Engineer: The target is the bacterial sulfur carrier protein CysO: MPRVFIPPLLQRFTSGEDFVEIEGSTVREVVQNLEVEYPGIRDRICQEDRINPGIAVAVDGQISNEGMRRKVGPDSELQFIPAIGGG

The starting nanobody, numbered sequentially along its chain, is: QLQLQESGPGLVKPSETLSLTCTVSGGSVSSRYAASGWIRQPPGKGLEWIGHIYNGRLTYYNPSLENRVTISVDTSKNQFSLKLSSVTAADTAVYYCARQDEEDMFTLGPEVRGQGTLVTVSS

Folding the sequences together gives this model.
Amino acid sequence: MPRVFIPPLLQRFTSGEDFVEIEGSTVREVVQNLEVEYPGIRDRICQEDRINPGIAVAVDGQISNEGMRRKVGPDSELQFIPAIGGG
Amino acid sequence: QLQLQESGPGLVKPSETLSLTCTVSGGSVSSRYAASGWIRQPPGKGLEWIGHIYNGRLTYYNPSLENRVTISVDTSKNQFSLKLSSVTAADTAVYYCARQDEEDMFTLGPEVRGQGTLVTVSS
């Protein structure tokens, strides 16, 4: 099950947890399942079906620009972090 | 208001280590709500992300540079630093330090950058 890092300002949705386990094989699926568990969190991460431009997505320590279609493994670590130089 | 200023040598010899420091004012370098990092622009080319530290502990490096890059924080001086080892002429660029606060990543606010400093790699 993927482990998802929750940015500090969003940890109010997760009752203060900085990492949560969320099912999904793509970033899109993980974001959808995050919303099921923590209603309201998706609106902070994306608009419609696109990751907010100020957010970089890292999977297993690597940032890419694949966005919602990026694949996530069953033991992957997913992180939503501030973007640098991308904006 | 938050400001960033790069400092360091403008000339570095091939095979040596490029070392730059960014001084943060108007905010804390150790904020767990901020990413602090480096980007560069080689002459006549686009911006290239180098790496950053987020939440005081999470580090991310450009895969094309990852074996040569170290980013570190000095909380006592409110600074963060870049070390890029084994430089070549391809590392000649204007280097910028940058910071993106978590609040701004959700509201589409802009990142903060320093003025930039030219580093030339030359014999």

Analyst: All structures and binding effects here are computed rather than measured.

Engineer: Is the binder variant with R32A and E102Y a gain, a loss or neutral for binding?

Analyst: Neutral, as predicted, so the starting design remains the template, our best so far. In CDR1, R32 only grazes target P8, so alanine has little to lose. In CDR3, E102 lies against target P7, P8 and L9 and hydrogen-bonds to the L9 backbone, while tyrosine touches L9 and P82 without that bond. The binder shifts and forms backbone hydrogen bonds to target G61 and I63, which may compensate.

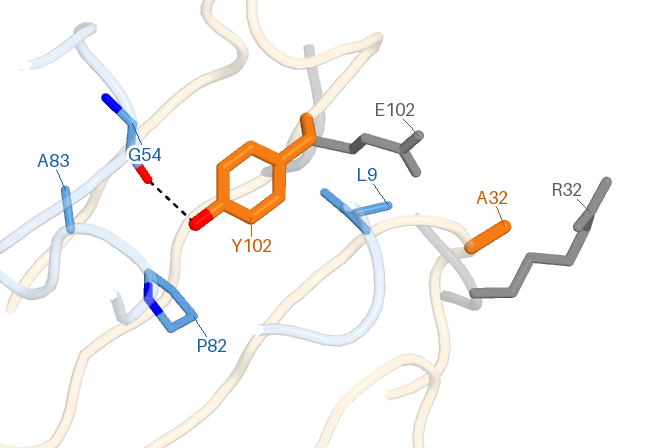
R32A and E102Y near target L9 and P82, with the old binder laid onto the new pose, old side chains gray, new ones orange and target residues blue. Here and below, any dashes link polar atoms that lie close in one sampled model; a bond that most other predictions lack is treated as absent in the text.

Engineer: Does Y54N raise binding?

Analyst: It doesn't; predicted binding drops sharply. Y54 in CDR2 rests on target F5, I81 and P82. The variant has no reliable pose, but a small, polar asparagine probably cannot cover that hydrophobic patch as a ring does.

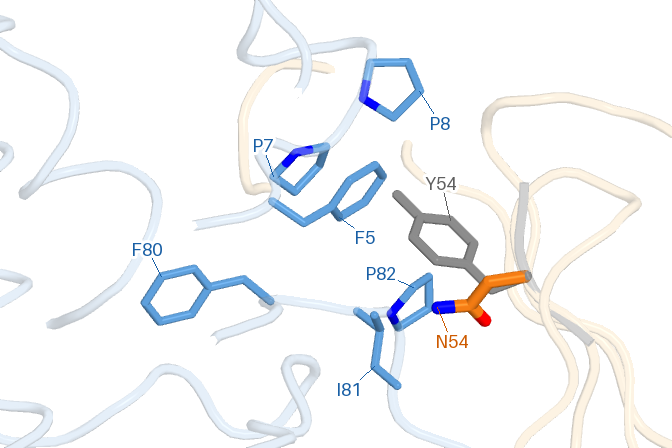
Y54N laid onto the template's pose, near target F5, I81 and P82.

Engineer: How would you categorise the effect of F106W on affinity?

Analyst: Affinity-neutral in the model. Either ring at this CDR3 position contacts target P7, L10, R44 and I55. The larger tryptophan appears to fit but finds no new partner, and the template keeps phenylalanine.

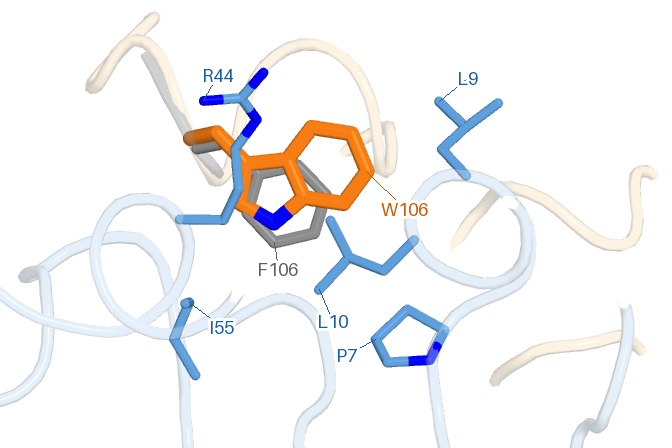
F106W beside target P7, L10, R44 and I55.

Engineer: Is the variant with Y54L and Y60N an upgrade or a downgrade?

Analyst: A predicted downgrade. It removes two CDR2 rings: Y54 from its hydrophobic patch, and Y60 from target A58, I63, Q79 and I81, along with a hydrogen bond to Q79. Lost aromatic surface is a plausible cause, though the new pose is uncertain and the cost cannot be divided between the replacements.

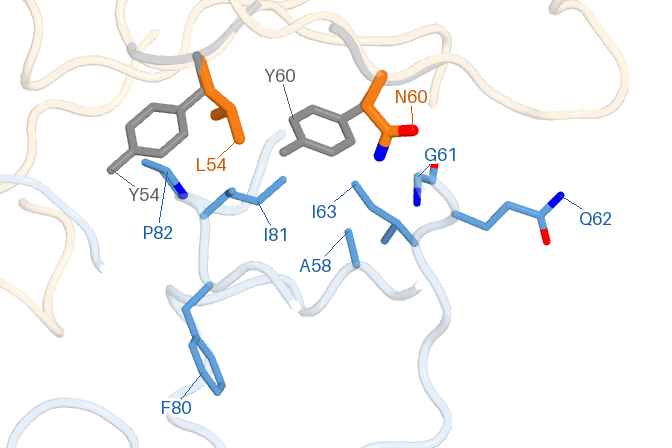
Y54L and Y60N laid onto the template's pose, near target A58, I63, I81 and P82.

Engineer: Can the Y33F variant out-bind the template?

Analyst: No, they are predicted to tie. Y33 in CDR1 touches target P8 and L9, and phenylalanine keeps only P8. The hydroxyl and the L9 contact seem to contribute little here.

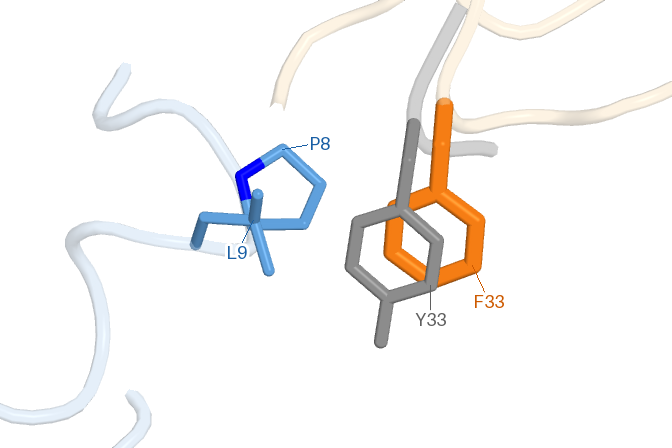
Y33F beside target P8 and L9.

Engineer: Suppose Y60Q were introduced. What would happen to binding?

Analyst: It would be expected to weaken. Glutamine can form hydrogen bonds, but it lacks the broad ring that Y60 sets against target I63 and I81. That explanation is an inference, since the variant cannot be placed with confidence.

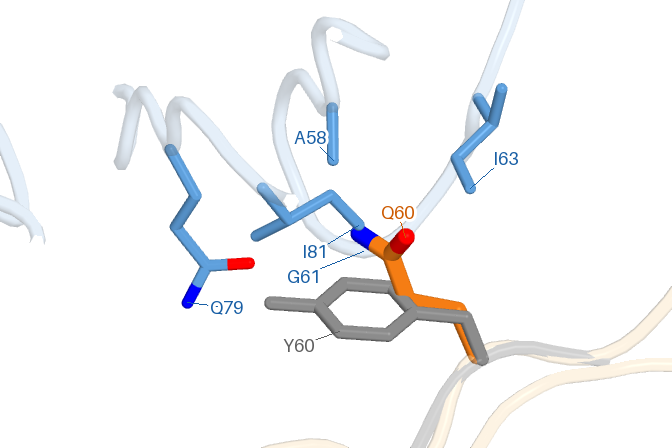
Y60Q laid onto the template's pose, near target I63, Q79 and I81.

Engineer: Label the L108R variant as gain, loss or neutral.

Analyst: Neutral for computed binding. L108 in CDR3 leans on target P53, and so does arginine, presumably through the hydrocarbon part of its side chain. This contact seems undemanding.

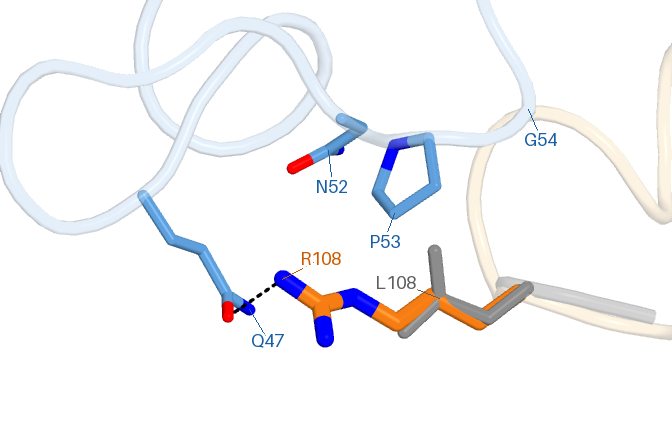
L108R near target N52, P53 and G54.

Engineer: Say whether H52W together with E102W raises binding.

Analyst: It doesn't; the pair lowers predicted binding. In the template, H52 of CDR2 touches target I84, and E102 bonds to the backbone of target L9. Two bulky rings may crowd the interface, and tryptophan cannot accept that bond as glutamate does. With no dependable pose, neither replacement can be singled out.

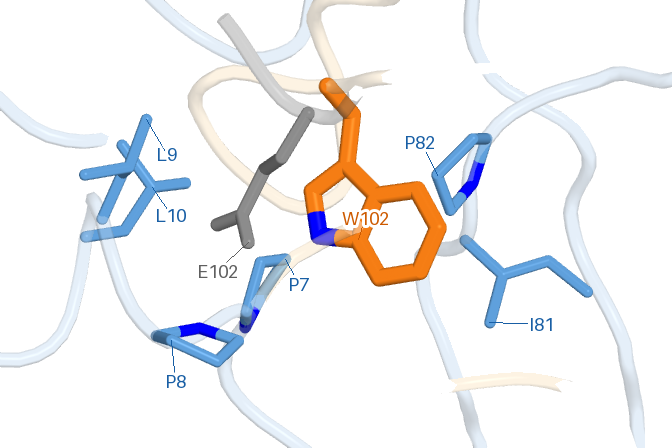
E102W laid onto the template's pose, near target P7, P8 and L9.

Engineer: Is M105V affinity-enhancing, affinity-reducing or affinity-neutral?

Analyst: Affinity-neutral, by prediction. M105 in CDR3 reaches target G54, I55, I81 and P82. The shorter valine keeps all but I81, while binder L108 leaves target P53. The remaining hydrophobic contact apparently suffices in this pose.

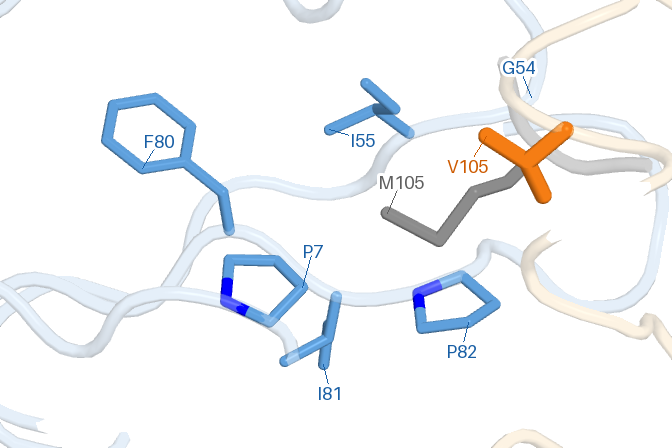
M105V among target G54, I55, I81 and P82.

Engineer: For binding, is Y60E an upgrade or a downgrade?

Analyst: A downgrade in the model. No clear pose emerges, but glutamate would bring a charge to the largely nonpolar surface around target A58, I63 and I81. Since uncharged glutamine also does worse, losing the ring is the simpler explanation.

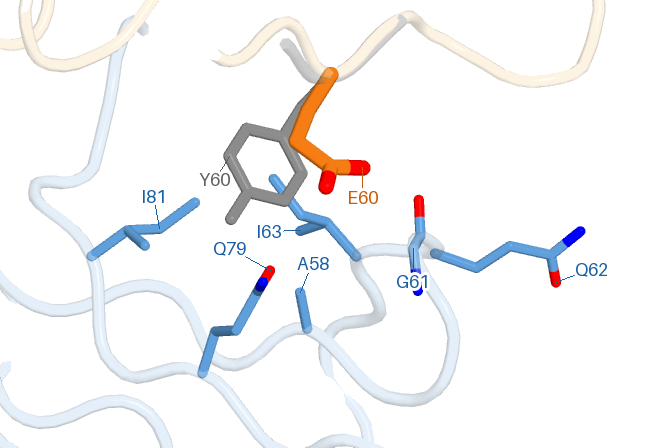
Y60E laid onto the template's pose, near target A58, I63, Q79 and I81.

Engineer: Can a variant with L108G and E111P out-bind the template?

Analyst: Yes, by a wide predicted margin, and it becomes the template. Both replacements are in CDR3. Glycine gives up the contact with target P53, while proline trades glutamate's hydrogen bond to the target G85 backbone for packing against A83 and I84. The binder shifts, bringing framework I39 onto target I84 and framework L47 onto target I63, with a backbone hydrogen bond.

Nonpolar contact may suit the target's tail, and glycine may let the loop settle, but neither replacement is seen alone. The L47 bond is unlikely to explain everything, because the neutral R32A and E102Y variant has it too.

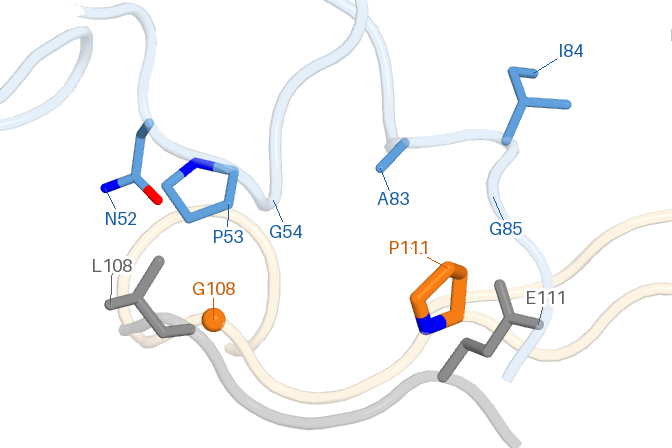
L108G and E111P near target P53, A83, I84 and G85.

Engineer: What would happen if Y60F and Q100R went into this template?

Analyst: Modelled binding would weaken. In the shifted template, Y60 lies on target F5, D18 and F19. The variant moves again, returning position 60 to the patch around target I63 and I81. In CDR3, arginine keeps Q100's contact with target P82 and its bond to the A83 backbone, and adds packing on G54 and A83. However, binder L47 and W49 lose their backbone bonds to target I63 and G61, which may outweigh the additions. Either replacement could be responsible.

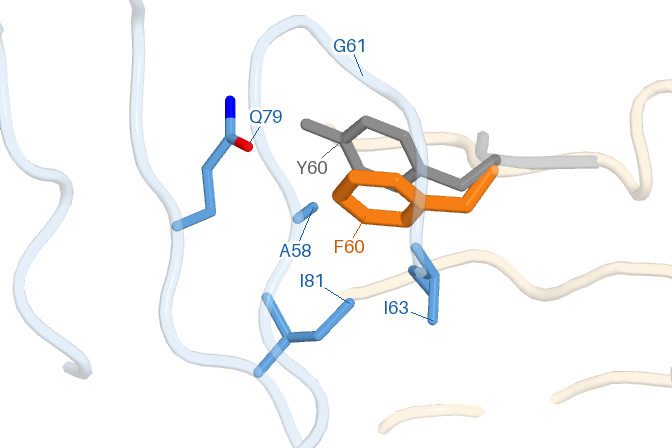
Y60F near target A58, I63, Q79 and I81, with the old binder laid onto the new pose.

Engineer: Is P111Y a gain, a loss or neutral?

Analyst: A predicted gain, and it is carried forward. Tyrosine keeps proline's contacts with target A83 and I84 and extends to G85. Glycine leaves its backbone exposed, which probably suits a flat ring. Elsewhere, binder A35 and Y54 meet target P82 as binder Q100 leaves it, and binder L58 reaches target P8.

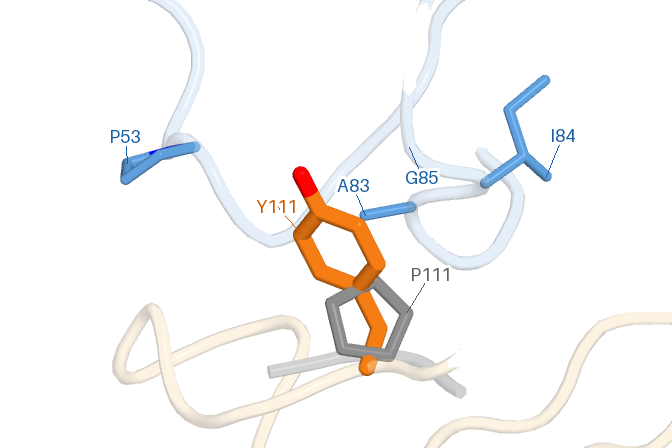
P111Y beside target A83, I84 and G85.

Engineer: Does M105I raise binding?

Analyst: No, it lowers predicted binding greatly. M105 now spans target P7, I55, I81 and P82. Isoleucine picks up L9 but loses P7 and I81. Binder L58 also leaves target P8, and binder Y60 loses a hydrogen bond to target Q11. Methionine's flexible reach may matter in this pose. Valine, also branched, is tolerated in the starting design, so the requirement seems to depend on the template.

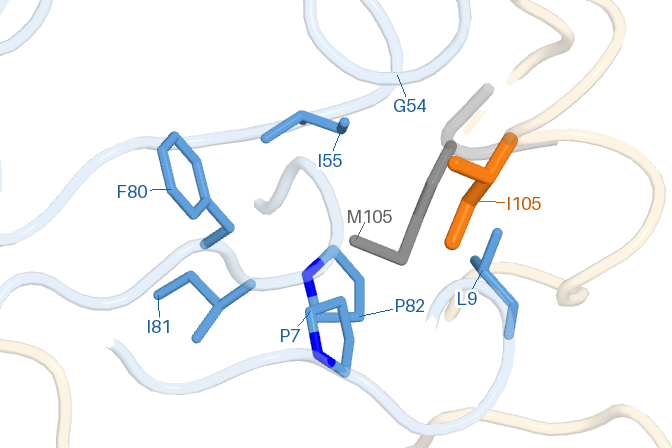
M105I among target P7, L9, I55, I81 and P82.

Engineer: Which affinity category does L58K fall into?

Analyst: Affinity-enhancing, as computed, so it joins the template. Leucine at this CDR2 position rests on target P8, whereas lysine only brushes Q11. The contacts don't explain the gain. Lysine may be better solvated or attracted to target D18, but no salt bridge is predicted.

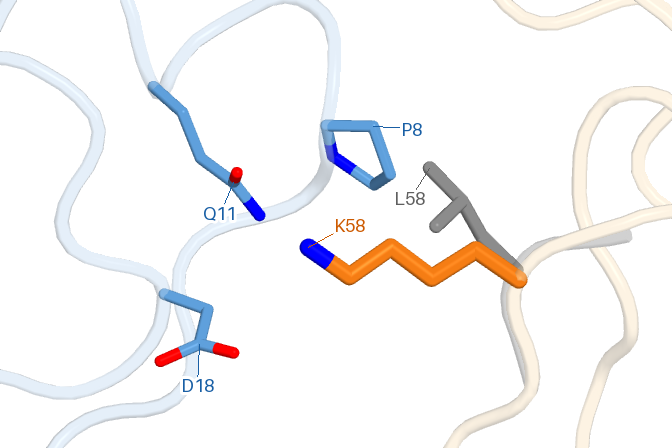
L58K near target P8, Q11 and D18.

Engineer: Is Y54I with F106W an upgrade or a downgrade?

Analyst: A large predicted downgrade. Y54 covers target F5, P8 and P82, and isoleucine retains only P8. Tryptophan keeps target L9, L10 and R44 but loses F106's contact with I55 and its backbone hydrogen bond to N52. Binder E102 also loses its bond to target L9. The earlier single replacements cast suspicion on position 54, but they come from another pose, so both may contribute.

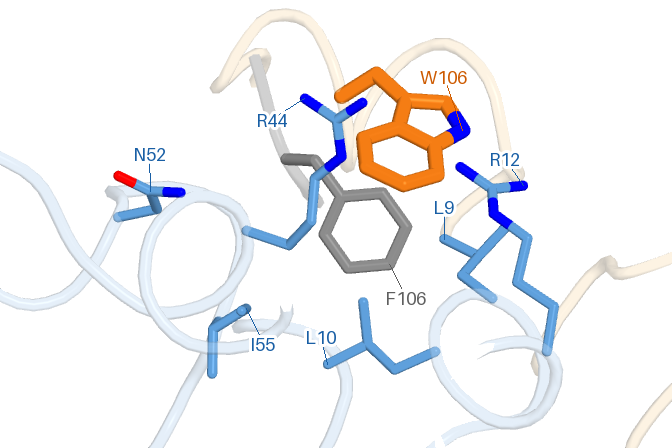
F106W near target L9, L10, R44, N52 and I55.

Engineer: Can the E102K variant out-bind the template?

Analyst: No, it is predicted to fall short. Glutamate touches target P8 and L9 and bonds to the L9 backbone at the start of a helix, where free amide groups generally favor a negative charge. Lysine still touches L9 but cannot accept that bond, a likely reason for the loss. The effect spreads along CDR3: Q100 loses its bond to target A83, and M105 leaves target P7 and I55.

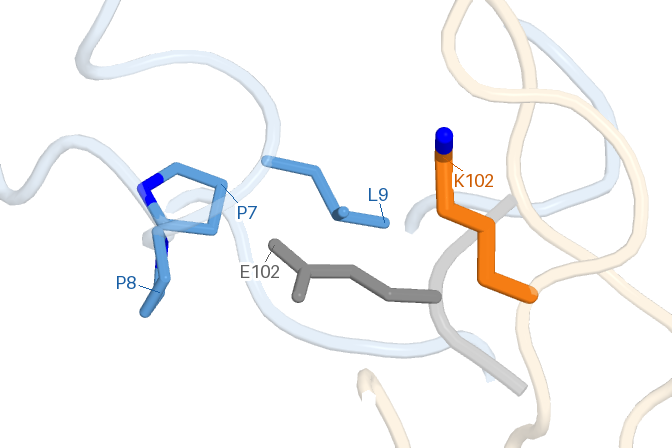
E102K beside target P7, P8 and L9.

Engineer: Suppose Y60F and Y111P were introduced together. How would binding respond?

Analyst: It would be expected to weaken a great deal. Phenylalanine stays on target F5, D18 and F19, but without the hydroxyl it loses the hydrogen bonds to Q11 and D18. Proline touches target A83 and G85 but misses I84. Proline already trails tyrosine at 111 in an earlier template, and the missing bonds plausibly add to that cost.

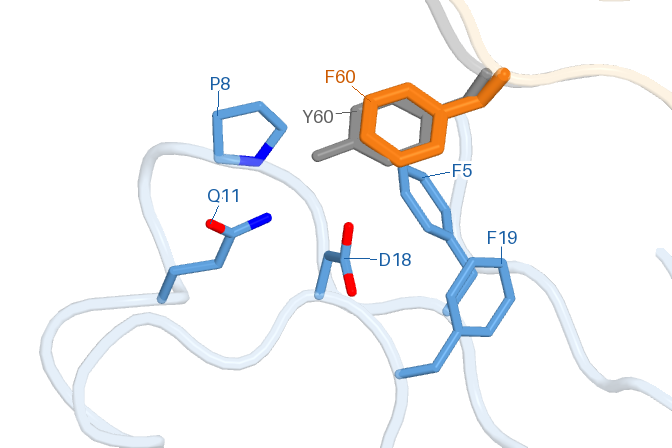
Y60F near target F5, Q11, D18 and F19.

Engineer: Which design is best overall?

Analyst: The one carrying L58K, L108G and E111Y, which has a confidently modelled interface and is predicted to bind far better than the start: QLQLQESGPGLVKPSETLSLTCTVSGGSVSSRYAASGWIRQPPGKGLEWIGHIYNGRKTYYNPSLENRVTISVDTSKNQFSLKLSSVTAADTAVYYCARQDEEDMFTGGPYVRGQGTLVTVSS

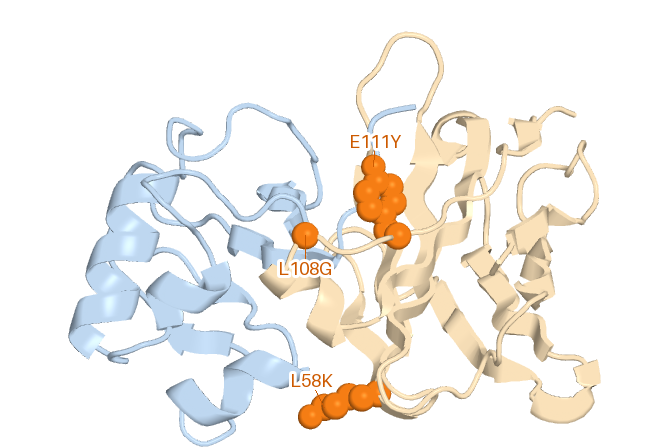
The whole final complex, with the target pale blue, the binder pale orange and the changes L58K, L108G and E111Y as orange spheres.

Engineer: What does this target want from a binder?

Analyst: The predictions favor aromatic and nonpolar side chains over its hydrophobic surface and tail. Binder Y54 covers target F5, P8 and P82, binder F106 sits against target L9, L10, R44 and I55, and binder Y111 follows target A83 to G85. In the final pose, flexible methionine is preferred to isoleucine at 105.

They also favor well-placed polar groups: tyrosine at 60, bonding to target Q11 and D18, and glutamate at 102, accepting a bond from the target L9 backbone. Framework L47 and W49 add backbone bonds to target I63 and G61. Lysine at 58 helps for unclear reasons, and glycine at 108 is supported only alongside a change at 111.

The replacements to avoid are those that remove the binder's rings at 54, 60 or 111, put a positive charge at 102, or place tryptophans at both 52 and 102. A position that tolerates change in one pose, as 105 does, may be far less forgiving once the binder shifts.